Mutating a nanobody against UPF0235 protein ANT_18430

A lone glutamine stands among nonpolar residues on the helical side of a site on the target, the bacterial UPF0235 protein ANT_18430. Strands and loops make up the rest of the site.

Target sequence: MSREKREFRLHDGKTGAAITVRVTPRASKNEIYEILDDGTVKIRLTAPPVEGKANEALIDFLSEVLDVPRTSLEIVAGETGRDKIVTVLNLDASTVQARILQHLS

The binder is a nanobody, numbered sequentially along its chain, and starts as: QWQLVESGGGLVQAGGSLRLSCTASGFIFSETPMGWYRQTAGNEREWVAFIDTRGRARYADSVKGRFTISRDNAKNTVYLQMNSLKPEDTAVYYCATLAMAGLGKQMYWGQGTPVTVSS

The two are predicted to dock like this:
Amino acid sequence: MSREKREFRLHDGKTGAAITVRVTPRASKNEIYEILDDGTVKIRLTAPPVEGKANEALIDFLSEVLDVPRTSLEIVAGETGRDKIVTVLNLDASTVQARILQHLS
Amino acid sequence: QWQLVESGGGLVQAGGSLRLSCTASGFIFSETPMGWYRQTAGNEREWVAFIDTRGRARYADSVKGRFTISRDNAKNTVYLQMNSLKPEDTAVYYCATLAMAGLGKQMYWGQGTPVTVSS
Repeated sequence: MSREKREFRLHDGKTGAAITVRVTPRASKNEIYEILDDGTVKIRLTAPPVEGKANEALIDFLSEVLDVPRTSLEIVAGETGRDKIVTVLNLDASTVQARILQHLS
Repeated sequence: QWQLVESGGGLVQAGGSLRLSCTASGFIFSETPMGWYRQTAGNEREWVAFIDTRGRARYADSVKGRFTISRDNAKNTVYLQMNSLKPEDTAVYYCATLAMAGLGKQMYWGQGTPVTVSS
């Protein structure tokens, strides 16, 4: 018989984080090249700025940088703009920060 | 201390409808993007819908055209209207908020509200 929770709460054992990114497509290589003071992660991608290709490349790149499956990542805002919000499931914010900083060019 | 409380889940027949509610406290709701996620037993949580601070919505392909996310900033509440429900929609539904401070912002979750869609 398992122990019942006394609080219904907030941290139910699942983790996740969000990253604000700014994408520059049509670059010579994929890289994280700057972190702005507000936390925005500036990313260059080789992919063209064509319908969905930059977004797919962003997800592939972040999957590699964060060492998570692509299914853990979702662009939840800014699909058609260069400024996007990406959610990362099953990885805490401090680990996301550390991995982003490790890959800063 | 951030709190999110989901409600409105239950048992419904395939083809039916449910409306989920999530009431928030402990943060400035009107300045915070909100989302809905769901989880079946033994699987990872999956994204369902997102709404930004201006009310613009985005949906997972599996629910487009059937689900509608909305928000009422005066009531600190986000909603998920679920229509044309299928057995595949059976899950625990979680409302989530994005903490928008610093690099790699922490997500916060509610306790979840179970939805069962019977065939």

All structures and changes in binding here are computed, not measured. Each design mutates the baseline, meaning the best binder so far.

Were the binder to carry Met100Arg in CDR3, how would it fare against the starting sequence?

Prediction: Likely better, so it becomes the baseline. The starting binder cannot be placed reliably on the target, whereas this one can. Arg100 makes no lasting contact, however, so the contacts do not explain the gain.

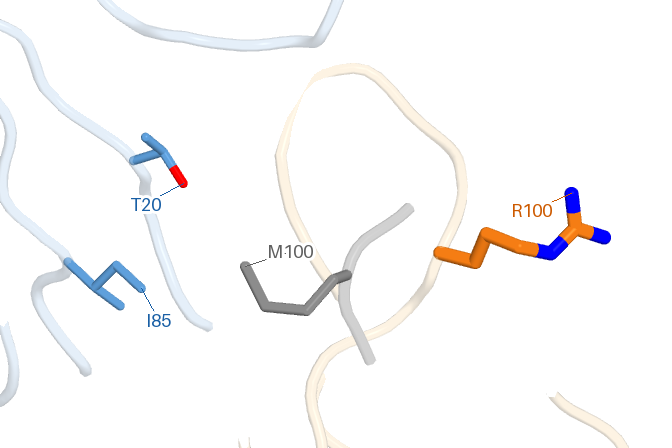
Met100Arg, with the old side chain gray, the new one orange, and target Thr20 and Ile85 blue. Dashes in these pictures mark polar contacts in a single prediction; a bond that most other predictions lack is treated as absent in the text.

Would Tyr108Asn in CDR3 be a step backward?

Prediction: Yes, binding is expected to worsen, and Tyr108 stays. The tyrosine has no consistent target contact in this baseline, yet with asparagine the binder's placement becomes uncertain. The ring may help support the loop's shape.

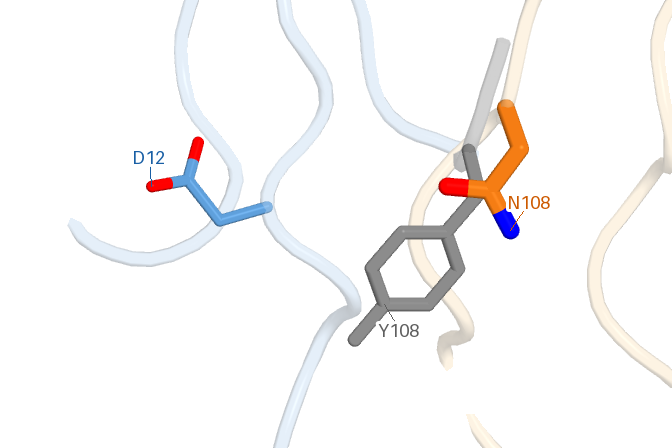
Tyr108Asn, shown with target Asp12.

Would you expect Gly104Phe in CDR3 to destabilise the complex?

Prediction: No, the complex is likely much more stable, and the mutation is kept. Glycine only grazes target Ala18 and Gln97, while phenylalanine nestles against Ile19, Val41, Val96, Gln97 and Ile100. The ring probably fills a largely hydrophobic pocket between strands and helix. The binder also shifts: its Gln106 gains hydrogen bonds to target Thr15 and the Ala93 backbone, its Gln1 bonds to target Arg9, and its Tyr37 leaves target Leu89.

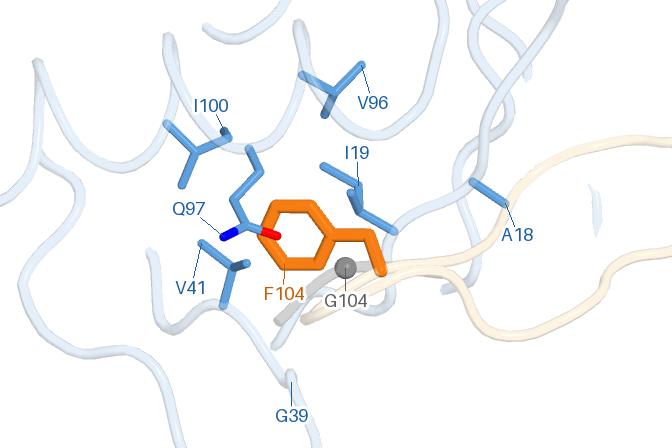
Gly104Phe, shown with target Ile19, Val41, Val96, Gln97 and Ile100.

How would a design with Arg58Glu in CDR2 compare with the baseline?

Prediction: Likely on par, so Arg58 stays. Arginine lies against target Val76 and forms a salt bridge with Glu79. Glutamate touches Val76 and Ala77 but brings a like charge near Glu79. Tolerance of this reversal suggests that the salt bridge contributes little overall.

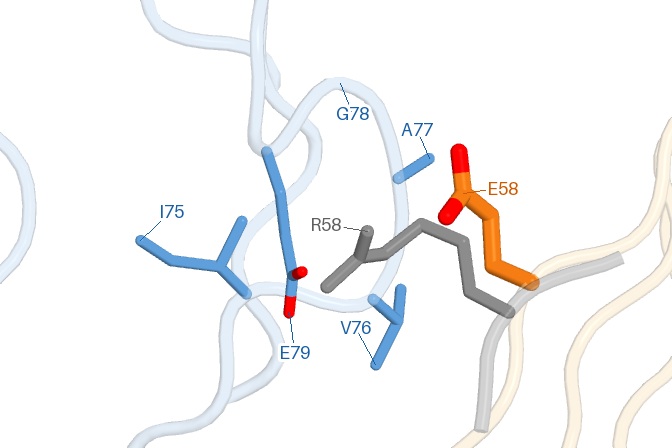
Arg58Glu, shown with target Val76, Ala77 and Glu79.

Would Met107Leu in CDR3 set this binder back?

Prediction: Yes, modelled binding worsens, and Met107 stays. Both residues touch target Gly16 and share a backbone hydrogen bond with it, but leucine gives up methionine's packing against Ala17, Thr87 and Leu89. New contacts elsewhere, with target Gly39 and Thr15, apparently do not compensate.

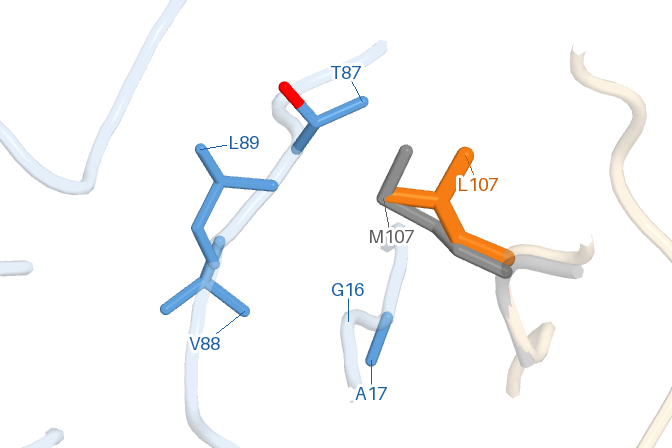
Met107Leu, shown with target Gly16, Ala17, Thr87 and Leu89.

Should Ala99Leu in CDR3 make the complex less stable?

Prediction: No, the complex is likely stabilised, and Leu99 joins the baseline. Alanine brushes target Phe8, while leucine finds no regular partner, and binder Gln1 and Tyr108 lose contact with target Arg9 and Leu10, respectively. These changes leave the improvement unexplained.

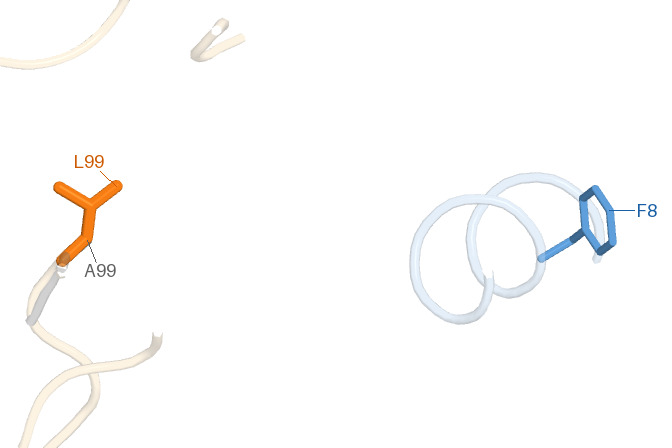
Ala99Leu, shown with target Phe8.

With Leu99 in place, how would Met107Leu fare?

Prediction: Likely worse than the baseline again, so it is dropped. Leucine preserves the contacts with target Gly16 but loses Thr87 and Leu89. Since both side chains are hydrophobic, shape is the probable difficulty. Binder Phe50 also parts from target Ile85.

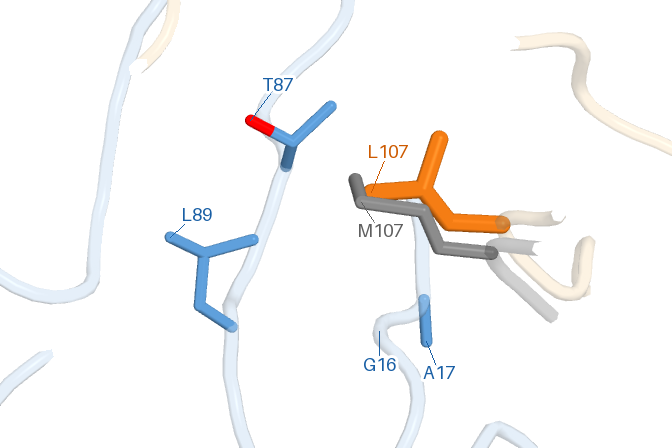
Met107Leu in the Leu99 binder, shown with target Gly16, Ala17, Thr87 and Leu89.

Would Leu98Lys in CDR3 be a step backward?

Prediction: Yes, computed binding is far worse, and Leu98 stays. Leucine rests against Ala18 on a target strand, whereas the lysine design has no dependable placement. Putting a charge into this nonpolar contact plausibly disrupts the interface or the loop itself.

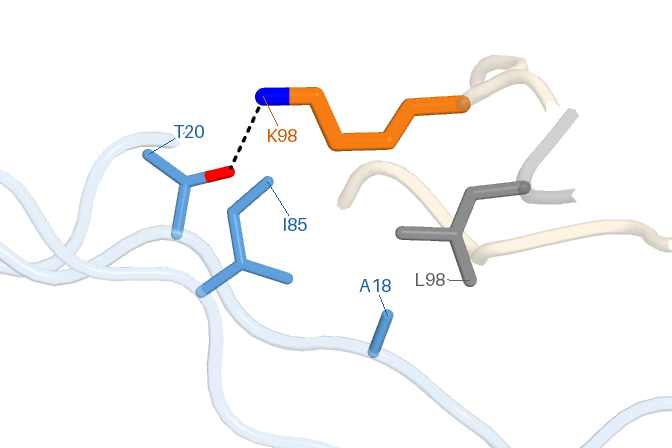
Leu98Lys, shown with target Ala18, Thr20 and Ile85.

Would you expect Phe50Trp in CDR2 to destabilise the complex?

Prediction: Yes, it likely does, so Phe50 remains. Phenylalanine covers a hydrophobic strand patch formed by target Val76, Ala77 and Ile85. Tryptophan retains only Val76, suggesting that its larger ring cannot settle onto the same surface.

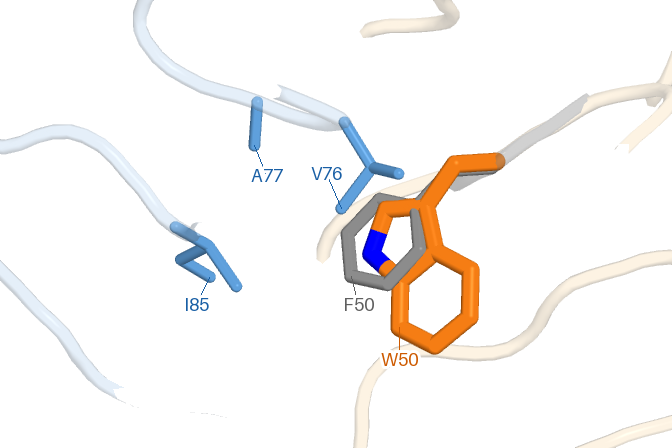
Phe50Trp, shown with target Val76, Ala77 and Ile85.

Were the binder to carry Leu103Asn in CDR3, how would it compare?

Prediction: Likely worse, and the baseline stands. The backbone hydrogen bond to target Gln97, the helix glutamine, survives, but leucine's packing against that residue disappears. Even a polar glutamine offers methylene groups, which leucine probably covers better than asparagine can.

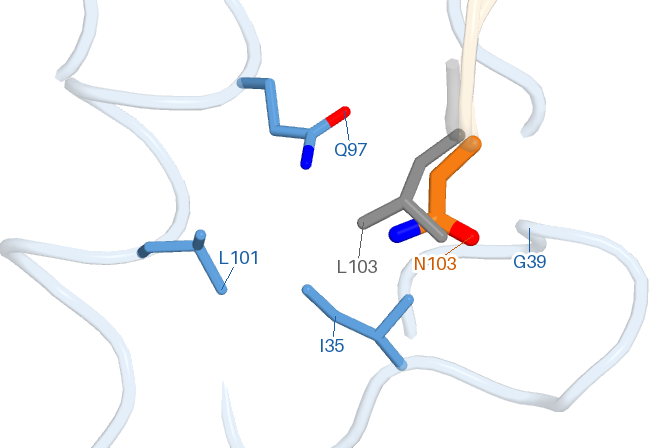
Leu103Asn, shown with target Ile35, Gly39, Gln97 and Leu101.

Would Lys105Tyr in CDR3 cost the binder ground?

Prediction: No, more like standing still, and Lys105 is retained. Either residue makes a backbone-to-backbone hydrogen bond with target Ala18. Tyrosine adds packing on that alanine without a clear benefit, so the backbone seems to matter more here than the side chain.

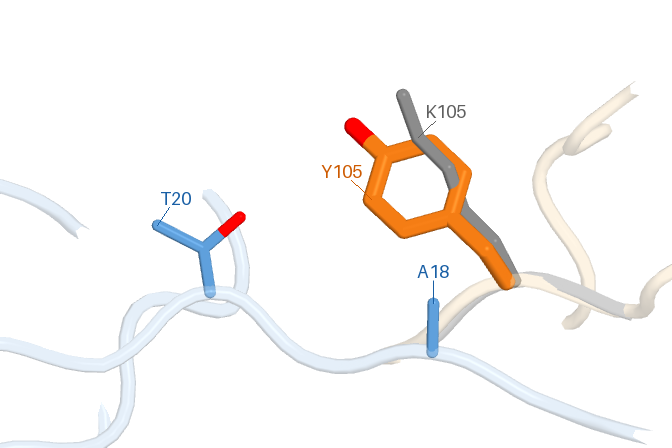
Lys105Tyr, shown with target Ala18 and Thr20.

Is Gln106Glu in CDR3 likely to destabilise the complex?

Prediction: Yes, stability is expected to fall, so Gln106 stays. Glutamine hydrogen bonds to target Thr15 and the backbones of Gly16 and Ala93, and lies against Asp92 and Ala93. Glutamate keeps only the Ala93 packing. Its carboxylate cannot donate hydrogen bonds as the amide does, and it may also be repelled by target Asp92.

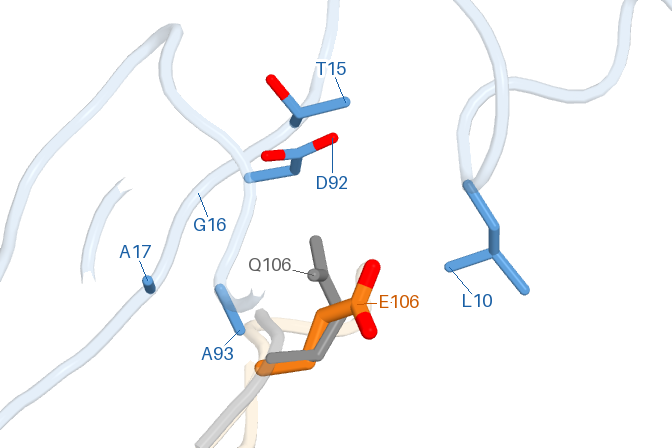
Gln106Glu, shown with target Thr15, Gly16, Asp92 and Ala93.

How would Leu103Val fare relative to the baseline?

Prediction: Likely far worse, so Leu103 remains. Valine touches target Gly39 but loses both the packing and the backbone hydrogen bond with Gln97. Asparagine keeps that bond and suffers less, which suggests that valine, branching close to the backbone, disturbs how the loop meets the helix.

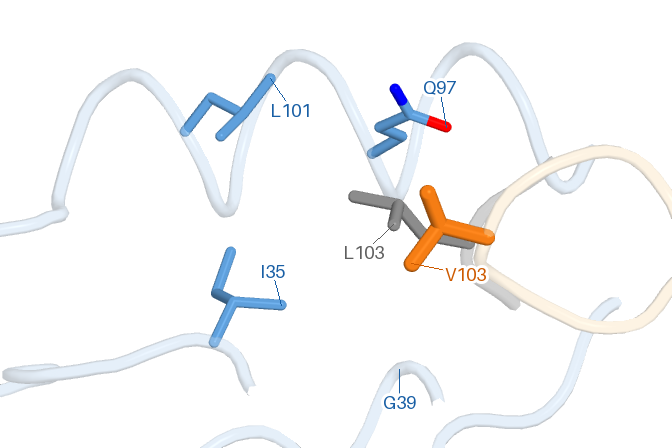
Leu103Val, shown with target Ile35, Gly39, Gln97 and Leu101.

Would Phe50Leu be a step backward?

Prediction: Yes, binding likely weakens, and the mutation is dropped. Leucine only skims target Val76 and misses Ala77 and Ile85, probably because it is too small to span the patch. Binder Arg58 also loses its hydrogen bond to the target Ile75 backbone, though it gains contact with Ala77.

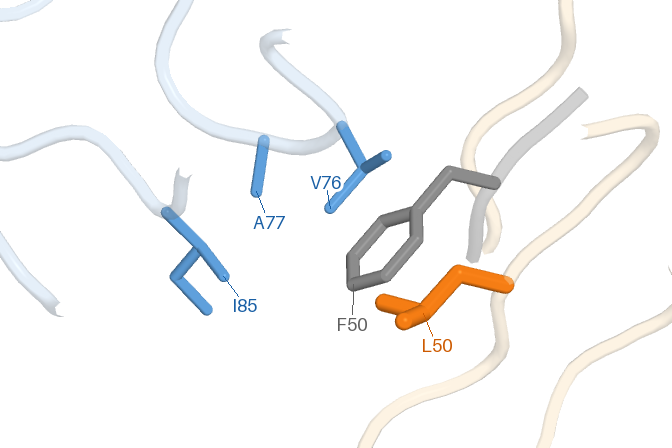
Phe50Leu, shown with target Val76, Ala77 and Ile85.

Would you expect Phe50Met to loosen the complex?

Prediction: Yes, the complex is likely destabilised, and Phe50 stays. Methionine holds target Val76 but loses Ala77 and Ile85, and a new salt bridge from binder Arg45 to target Asp12 does not rescue it. A flexible hydrophobic chain seems a poor substitute for the flat phenyl ring.

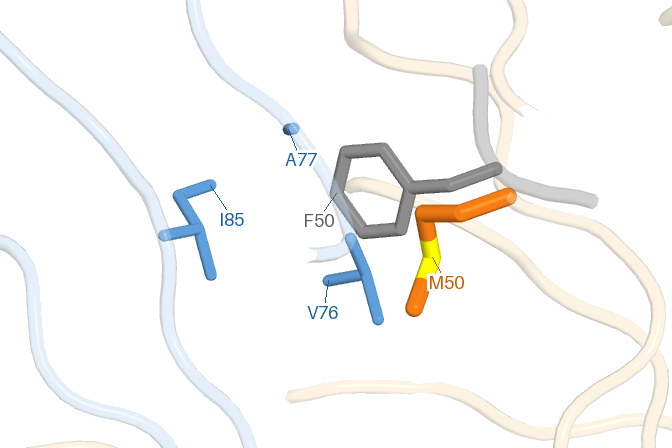
Phe50Met, shown with target Val76, Ala77 and Ile85.

Were the binder to carry Gly102Ile in CDR3, how would it fare?

Prediction: Likely far worse than the baseline, which keeps Gly102. Isoleucine presses against target Gln97 where glycine hardly reaches it, but the binder shifts. Its framework Glu44 loses a hydrogen bond to target Asn90, and its Arg45 leaves target Lys14. The loop may need glycine's small size or backbone freedom.

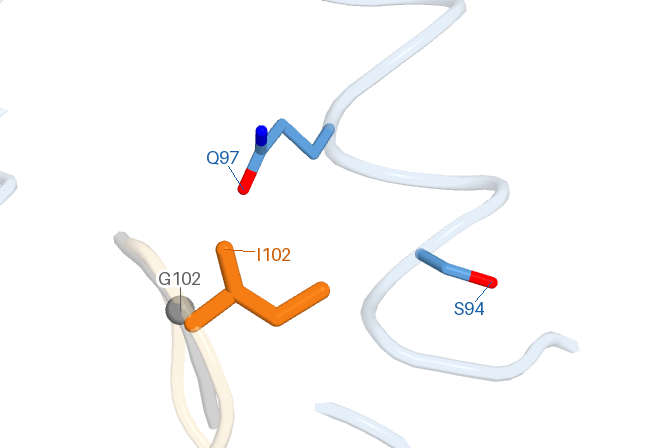
Gly102Ile, shown with target Ser94 and Gln97.

Would Met107Ile set the binder back?

Prediction: No, binding likely stays about the same, and Met107 is retained. Isoleucine keeps the backbone bond to target Gly16 and the packing on Gly16 and Thr87, trading Leu89 for Ala17. Holding Thr87 may be what separates it from leucine, though new contacts from binder Leu103 and Phe104 to target Leu101 and Ile35 could also help.

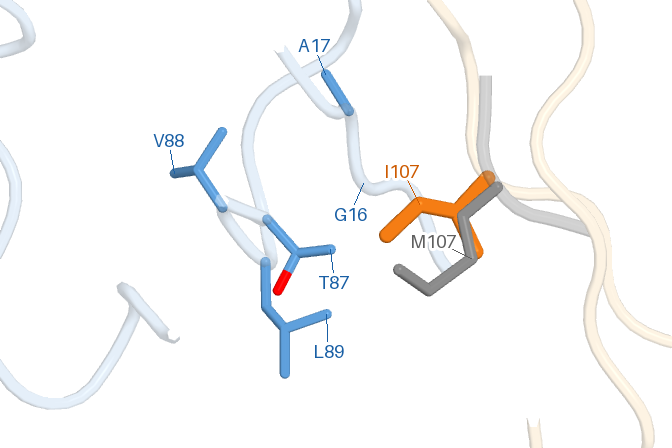
Met107Ile, shown with target Gly16, Ala17, Thr87 and Leu89.

The best design overall carries Ala99Leu/Met100Arg/Gly104Phe and is predicted to bind far better than the start.

Its sequence is: QWQLVESGGGLVQAGGSLRLSCTASGFIFSETPMGWYRQTAGNEREWVAFIDTRGRARYADSVKGRFTISRDNAKNTVYLQMNSLKPEDTAVYYCATLLRAGLFKQMYWGQGTPVTVSS

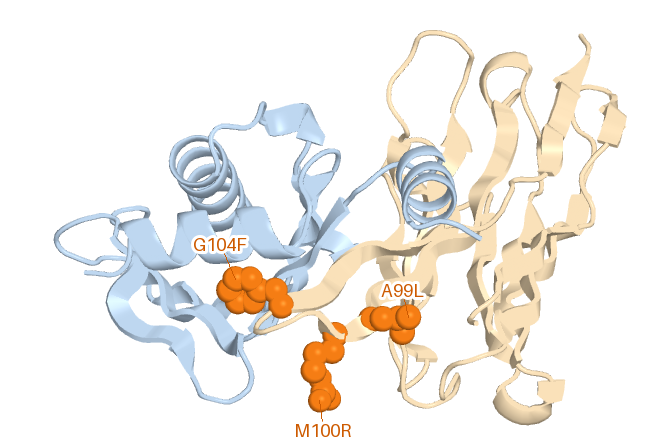
The whole final complex, with the target pale blue, the binder pale orange, and the side chains changed by Ala99Leu/Met100Arg/Gly104Phe as orange spheres.

Against this target, the predictions favor a CDR3 that puts Phe104 into the hydrophobic pocket between strands and helix, Leu103 against target Gln97, and Leu98 against target Ala18. They favor an amide at binder position 106, methionine or isoleucine at 107, and backbone hydrogen bonds from 105 and 107 to target Ala18 and Gly16. In CDR2, Phe50 suits the patch around target Val76 better than tryptophan, leucine or methionine. Binder Leu99 and Arg100 help without an evident contact, while positions 58 and 105 tolerate the substitutions tried.

The same predictions argue against lysine at binder position 98, bulk at 102, asparagine or valine at 103, glutamate at 106, leucine at 107 and asparagine at 108. At the nonpolar contacts, they favor matching shape as well as hydrophobicity.